# Single-residue replacements in a minibinder against glycine cleavage system H protein

The target was glycine cleavage system H protein from *Limosilactobacillus*.

Target sequence: MRELANPWHQEYQGRVVVLSLTTEAQRILGPVEYWDLPEVGAKVVSNQPLIVVMAKWRYTDLTLPVNGTVVARNPRAVGWAERGATDWILRIECN

Starting binder sequence: MSRSFKELVVELIYLARRSGDYEKARRLAAEVLNDEPHRYIFPEEVRERVLAEEDITEKIAMMADAYIEAEAR

Here is the predicted structure of the unmutated complex.
């Protein structure tokens, strides 16, 4: 199976969750090289592998931990990831 | 000017997972697997298994896995 279990750290700001990778997910993946992220405005569901990560040690799908709408993507993580772009990946307005 | 293997995998991801252009994704994957310079990435038995895989999403994942394994050696 190509999915990681529970890769997301979740920080809530009202109805918006800010998602970043857990320390363990970062260790397993290694430096992320490419993110395929849903677009801003996309409706997302927690049971679908909507994200692809190409990283040094793994190529994997990630599922999101919530249902909602993508309200922001970290521009340093969209597509070819910038080094050090690890503080946050997505903001999702939960609904 | 040839694209790197990683750039080709990124294009495959887009075609198969965002665009839904599965036929074009399959054609590009076959080109990568059969033509220089990227065919050398794969041991022949791995390449044959990947070519035989009918699920384009799994095929792309197998290509990415083989690349990561080759880089780790």
């Amino acid at each position: 199976m190509r999915e990681l279990a529970n890769p997301w750290h979740q920080e809530y700001q009202g109805r918006v969750v800010v998602l970043s990778l857990t320390t363990e997910a970062q260790r397993i993946l290694g430096p992320v090289e490419y993110w395929d992220l849903p677009e801003v405005g996309a409706k997302v569901v927690s049971n679908q592998p909507l994200i692809v990560v190409m990283a040094k040690w793994r190529y994997t799908d990630l599922t999101l931990p919530v249902n909602g709408t993508v309200v922001a993507r970290n521009p340093r993580a969209v597509g070819w990831a910038e080094r050090g772009a690890t503080d946050w990946i997505l903001r999702i307005e939960c609904n | 000017m040839s694209r790197s293997f990683k750039e080709l995998v990124v294009e495959l991801i887009y075609l198969a997972r965002r665009s839904g252009d599965y036929e074009k994704a399959r054609r590009l994957a076959a080109e990568v697997l059969n033509d220089e310079p990227h065919r050398y990435i794969f041991p022949e038995e791995v390449r044959e298994r990947v070519l035989a895989e009918e699920d384009i999403t799994e095929k792309i994942a197998m290509m990415a896995d083989a690349y990561i394994e080759a880089e780790a050696r």

All structures and binding outcomes described here were computational predictions, and none was measured experimentally.

## 1. Val9Ile

Val9, in helix 1 of the binder, lay against target Met54. Modeling suggested that, upon replacement with isoleucine, the binder gained affinity. Ile9 touched the same methionine, and its extra carbon may have improved the hydrophobic fit. This variant became the parent sequence, the design on which further replacements were made.

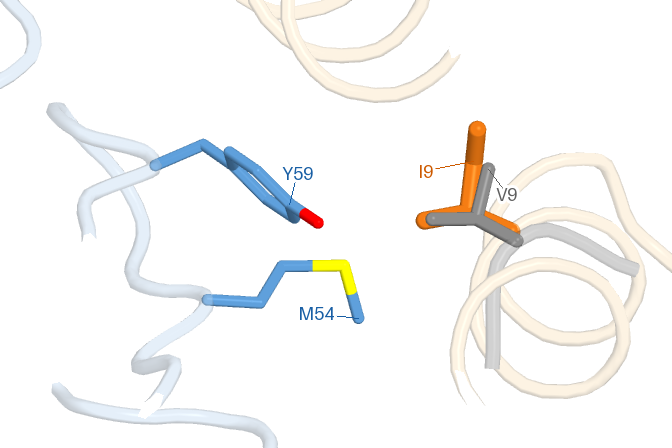
Val9Ile near target Met54 and Tyr59, with the old side chain in gray, the new one in orange and target residues in blue. In every panel, a dashed line is a polar contact in that particular model; the text goes by what most predictions agree on, which may be fewer bonds.

## 2. Lys6Phe

Binder Lys6, in helix 1, formed a salt bridge with target Glu33 and rested against Glu33, Met54 and Trp80. In comparison to the parent sequence, the binder carrying Lys6Phe showed a large loss of predicted affinity. The ring still touched Glu33 and Met54, but the salt bridge and the Trp80 contact disappeared. New contacts from binder Ile13 to target Val52, and from binder Arg18 to the target Leu50 backbone, apparently did not compensate.

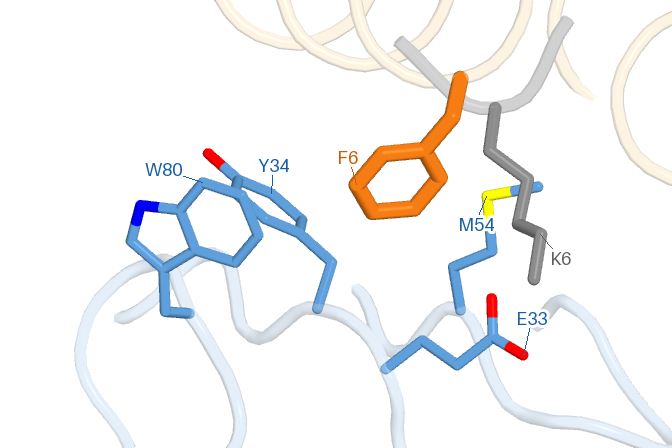
Lys6Phe with target Glu33, Tyr34, Met54 and Trp80.

## 3. Lys6Glu

Lys6Glu reversed the charge of the binder residue paired with target Glu33. With the parent sequence as the baseline, it sharply lowered computed affinity. Glu6 touched target Trp80 but not Met54, and neighboring binder Glu7 lost its own Trp80 contact. The new carboxylate sat close to Glu33, so repulsion probably took the place of attraction.

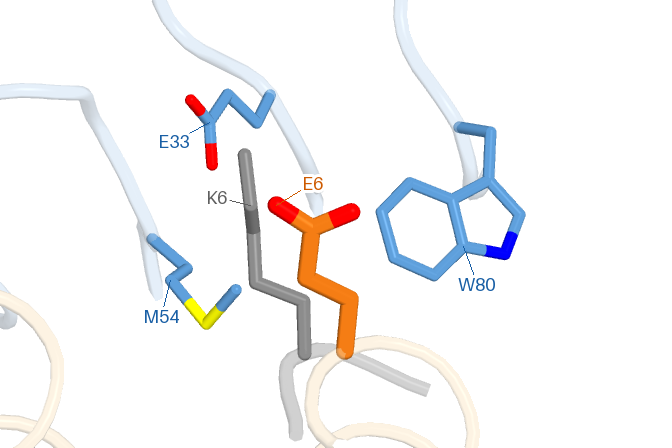
Lys6Glu with target Glu33, Met54 and Trp80.

## 4. Ile60Phe

Binder Ile60, in helix 5, only grazed target Tyr59. When given phenylalanine here, the binder was predicted to bind far more weakly. Phe60 could not be placed reliably, so its contacts offered no explanation.

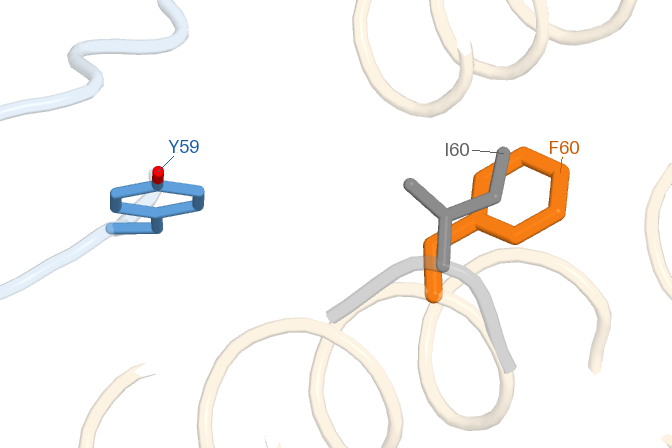
Ile60Phe beside target Tyr59.

## 5. Arg18His

Binder Arg18, in helix 1, made a salt bridge with target Asp36 and a hydrogen bond to the target Leu37 backbone. The Arg18His variant was predicted to gain affinity and became the parent sequence. His18 gave up both interactions, instead lying against Asp36 and hydrogen-bonding to it. The compact ring may have fitted this spot better than the long, flexible arginine.

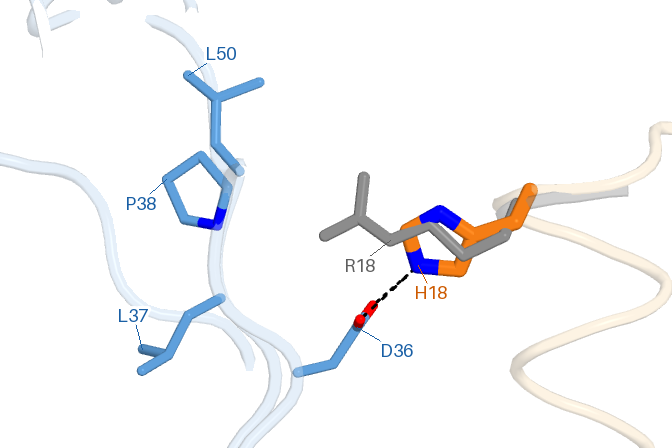
Arg18His with target Asp36, Leu37, Pro38 and Leu50.

## 6. Ala64Gly

Binder Ala64, in helix 5, sat against target Tyr59. Modeling suggested that, upon replacement with glycine, the binder lost much of its affinity. Gly64 scarcely reached the tyrosine. In addition, binder Lys6 lost its packing with target Glu33 and Met54, as did binder Glu7 with target Trp80. Removing the methyl group probably cost hydrophobic contact and may also have loosened the helix.

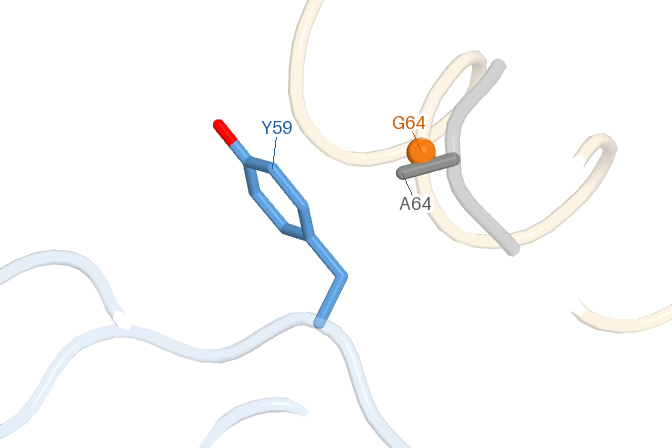
Ala64Gly beside target Tyr59.

## 7. Lys6Arg

Lys6Arg kept a positive charge where the binder's lysine met target Glu33, Met54 and Trp80. Compared with the parent sequence, this variant showed a loss of predicted affinity. Arg6 preserved the salt bridge and touched Met54 and Trp80, but no longer packed closely with Glu33. The loss was smaller than with phenylalanine or glutamate, suggesting that both the charge and the shape of lysine mattered.

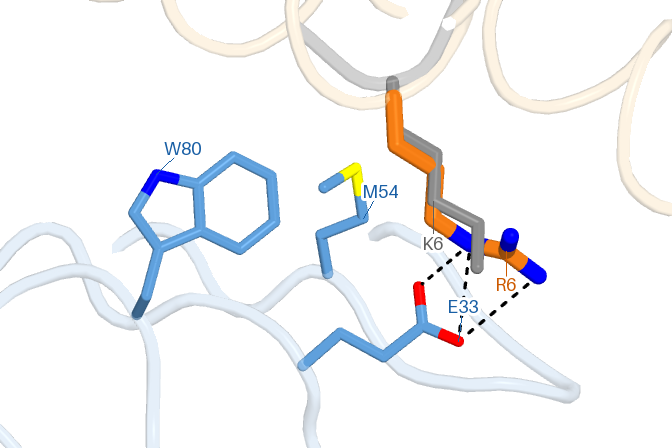
Lys6Arg with target Glu33, Met54 and Trp80.

## 8. Asp65Asn

Binder Asp65, in helix 5, formed a salt bridge with target Arg2. Relative to the parent sequence, Asp65Asn raised computed affinity, and it was carried forward. Asn65 lay against target Tyr59 and hydrogen-bonded to its backbone. The neutral amide, which can both donate and accept hydrogen bonds, probably suited this strand well. Its contacts appeared to outweigh the loss of the Arg2 bridge, of a bridge from binder Arg17 to target Asp61, and of binder Glu7's contact with target Trp80.

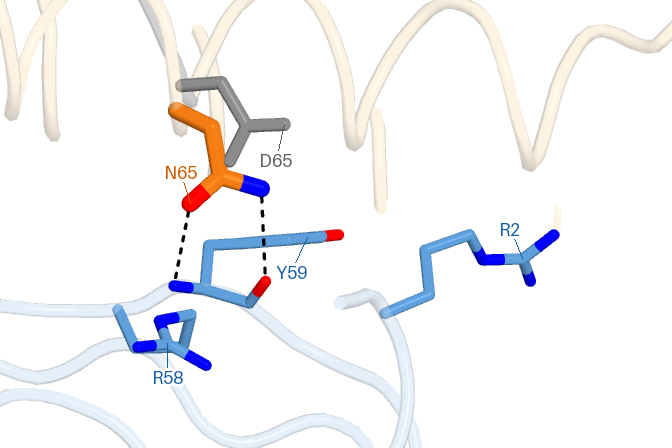
Asp65Asn with target Arg2, Arg58 and Tyr59.

## 9. Ala64Gly with Asn65 present

Binder Ala64, still against target Tyr59, was replaced again in the updated parent sequence. Given glycine, the binder was expected to bind more weakly. Gly64 made only marginal contact with Tyr59, and binder Ile9 lost contact with target Met54. The penalty was smaller than before, but the methyl group seemed useful in both backgrounds.

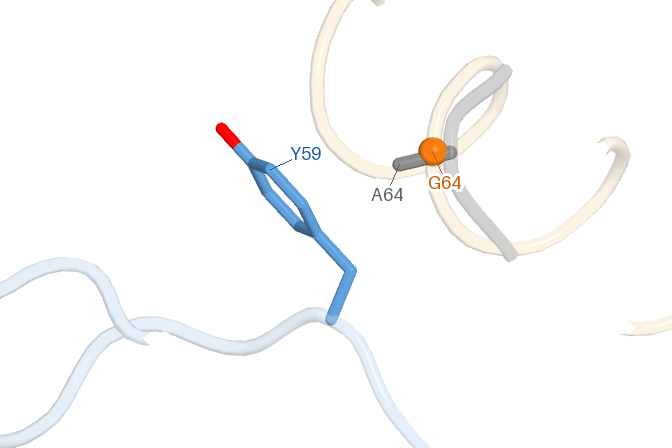
Ala64Gly beside target Tyr59.

## 10. Ile60Arg

Ile60Arg placed a long, charged side chain where the binder had only brushed target Tyr59. The variant was predicted to suffer a large loss of affinity. Arg60 hydrogen-bonded to Tyr59 and formed a salt bridge with target Asp61, while binder Arg17 gained a hydrogen bond to the target Leu50 backbone. However, binder Ile13 lost contact with Tyr59. Together with Ile60Phe, this suggested that larger side chains fitted poorly here, even when they added polar interactions.

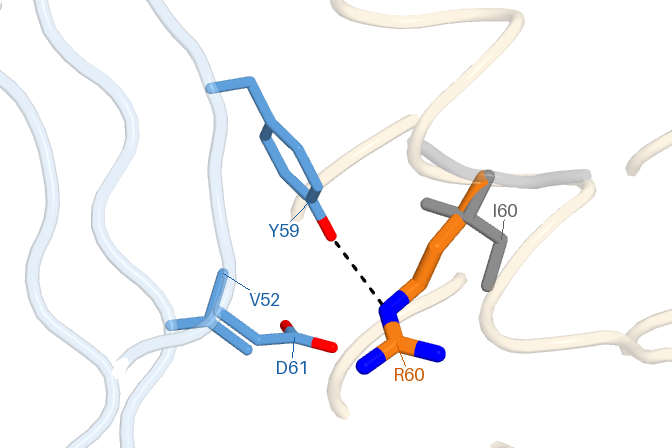
Ile60Arg with target Val52, Tyr59 and Asp61.

## 11. Ala61Ser

Binder Ala61, in helix 5, also rested on target Tyr59. Modeling suggested that, upon replacement with serine, the binder retained about the same affinity. Ser61 kept the contact, probably because it too was small. The parent sequence was left unchanged.

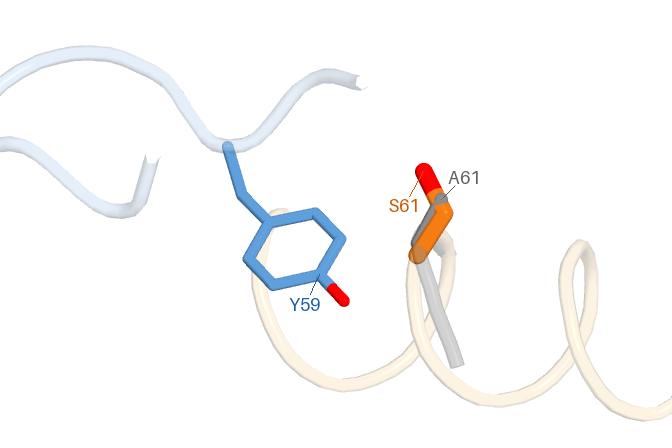
Ala61Ser beside target Tyr59.

## 12. Tyr67Leu

Binder Tyr67, in helix 5, had no persistent contact with the target. In comparison to the parent sequence, the binder carrying Tyr67Leu showed lower predicted affinity. Leu67 likewise made no lasting contact, but binder Lys6 no longer touched target Trp80. The effect may have been indirect, perhaps through the arrangement of the binder's helices.

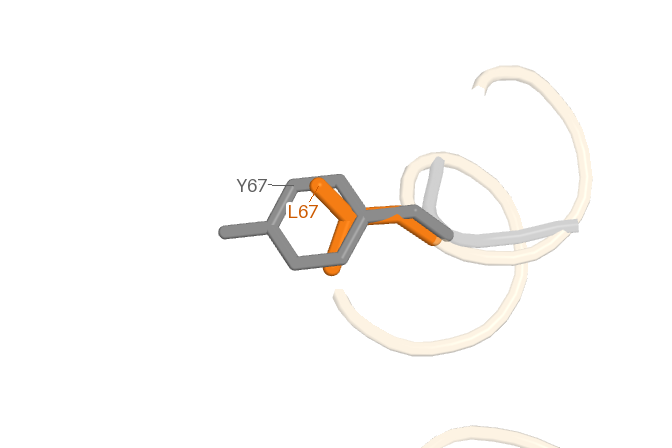
Tyr67Leu, with no target residue near enough to be drawn.

## 13. Asn65Trp

Binder Asn65 lay against target Tyr59 and hydrogen-bonded to its backbone. With the parent sequence as the baseline, Asn65Trp greatly lowered modeled affinity. Trp65 kept a hydrogen bond to that backbone but leaned on target Arg2 and Arg58 instead. Binder Arg17 also switched its backbone partner from target Pro49 to Leu50. The indole was probably too bulky to sit against Tyr59 as asparagine had.

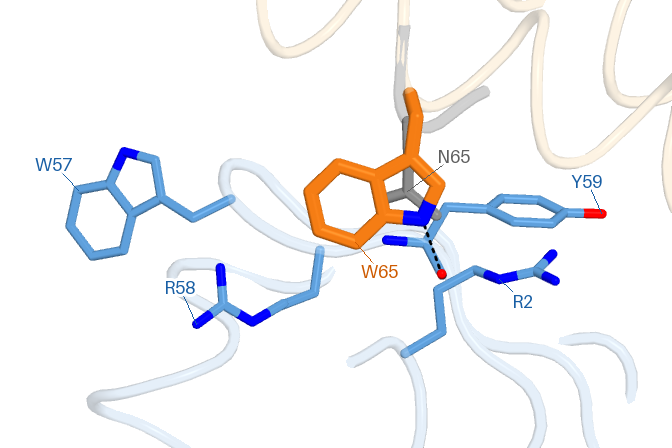
Asn65Trp with target Arg2, Trp57, Arg58 and Tyr59.

## 14. Ile68Val

Binder Ile68, in helix 5, spanned target Trp57, Arg58 and Tyr59. If given valine here, the binder was expected to bind less well. Val68 reached only Trp57, so the shorter side chain probably left part of this largely aromatic surface uncovered.

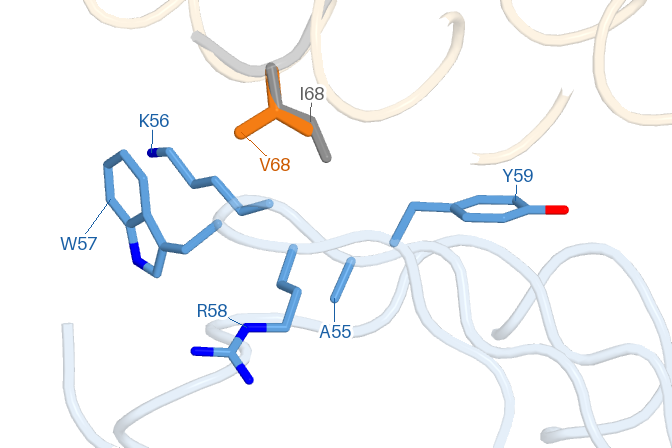
Ile68Val with target Trp57, Arg58, Tyr59 and their neighbors.

## 15. His38Phe

Binder His38, in helix 3, did not consistently touch the target. The His38Phe variant was predicted to keep roughly the affinity of the parent sequence and was not adopted. Phe38 also stayed out of the interface, which likely explained the result.

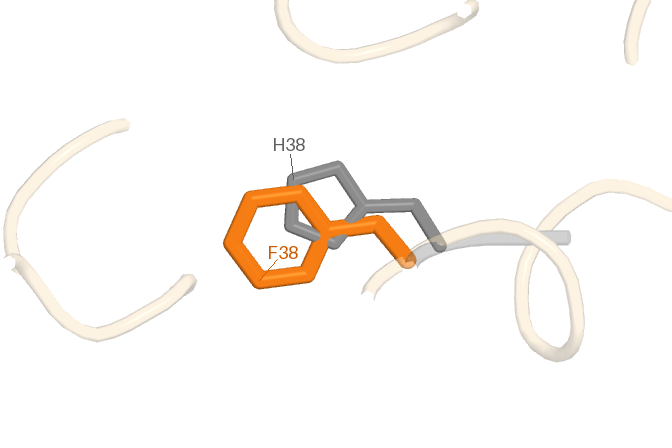
His38Phe, with no target residue near enough to be drawn.

## 16. Glu58Tyr

Binder Glu58, in helix 5, formed a salt bridge with target Arg2. Modeling suggested that, upon replacement with tyrosine, affinity remained about the same, and the parent sequence was kept. Tyr58 made no stable target contact. As with Asp65Asn, an ion pair with Arg2 appeared dispensable.

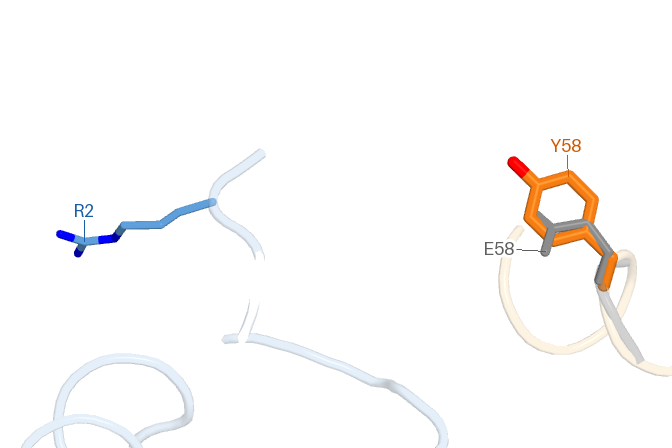
Glu58Tyr beside target Arg2.

## 17. Ile68Gln

Ile68Gln introduced a polar side chain where the binder covered target Trp57, Arg58 and Tyr59. Compared with the parent sequence, the variant showed a loss of computed affinity. Gln68 touched Trp57 and Arg58 and hydrogen-bonded to the target backbone at Ala55, Arg58 and Tyr59. However, neither it nor binder Asn65 remained packed against Tyr59, and Asn65 lost its hydrogen bond there. As with valine, reduced coverage of the tyrosine was a plausible cause.

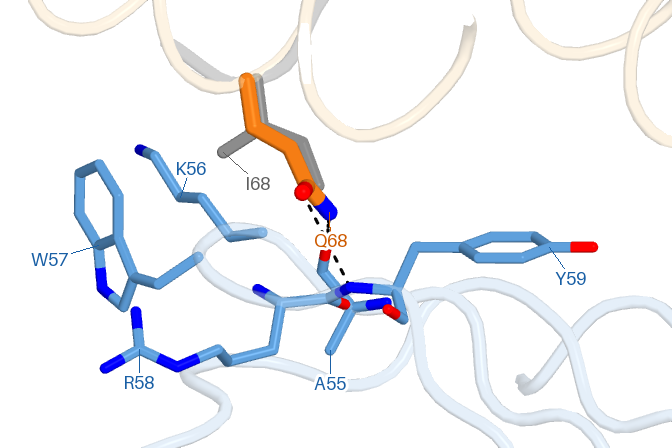
Ile68Gln with target Ala55, Lys56, Trp57, Arg58 and Tyr59.

## 18. Ile9Val

Binder Ile9 now touched target Met54 and Tyr59, and Ile9Val restored the starting residue. The replacement kept predicted affinity near the baseline of the parent sequence, so Ile9 was retained. Val9 reached both target residues. The earlier advantage of isoleucine may therefore have depended on the surrounding sequence.

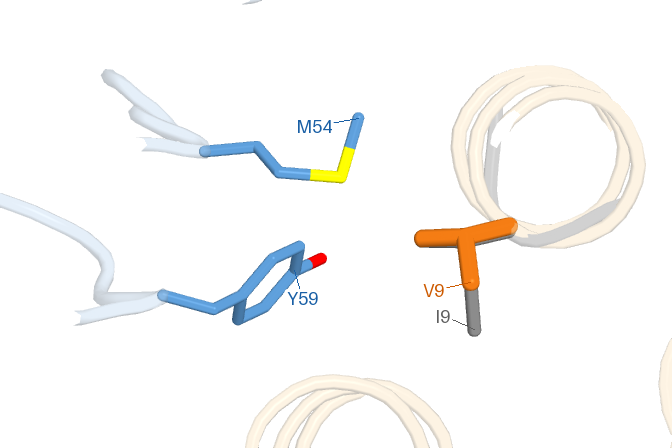
Ile9Val with target Met54 and Tyr59.

## Final design and target preferences

The best design carried Val9Ile + Arg18His + Asp65Asn. Its interface was modeled with confidence, and it was predicted to bind far better than the starting design.

Final binder sequence: MSRSFKELIVELIYLARHSGDYEKARRLAAEVLNDEPHRYIFPEEVRERVLAEEDITEKIAMMANAYIEAEAR

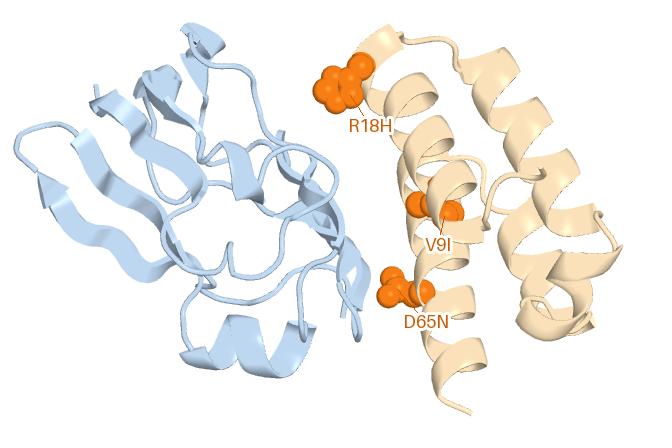
The final complex, with the target in pale blue, the binder in pale orange and the side chains of Val9Ile + Arg18His + Asp65Asn as orange spheres.

The predictions favored an interface carried by binder helices 1 and 5. In helix 1, they preferred lysine at position 6, pairing with target Glu33 while lying against Met54 and Trp80, and histidine at position 18, hydrogen-bonded to target Asp36. Position 9 accepted isoleucine or valine against Met54 in the final background. Binder Val10 and Ile13 added nonpolar contacts around target Tyr34, and binder Arg17 paired with Asp36, although these three positions were never varied.

In helix 5, the predictions favored close packing around target Tyr59: a small residue at position 61, alanine at 64, asparagine at 65 and isoleucine at 68. They disfavored removing or reversing the positive charge at position 6, and to a lesser degree using arginine there. Also disfavored were bulky residues at 60 or 65, glycine at 64, leucine in place of binder Tyr67, and a shorter or polar residue at 68. Salt bridges to target Arg2 appeared optional, and added polar contacts did not improve predicted binding when packing against Tyr59 was lost.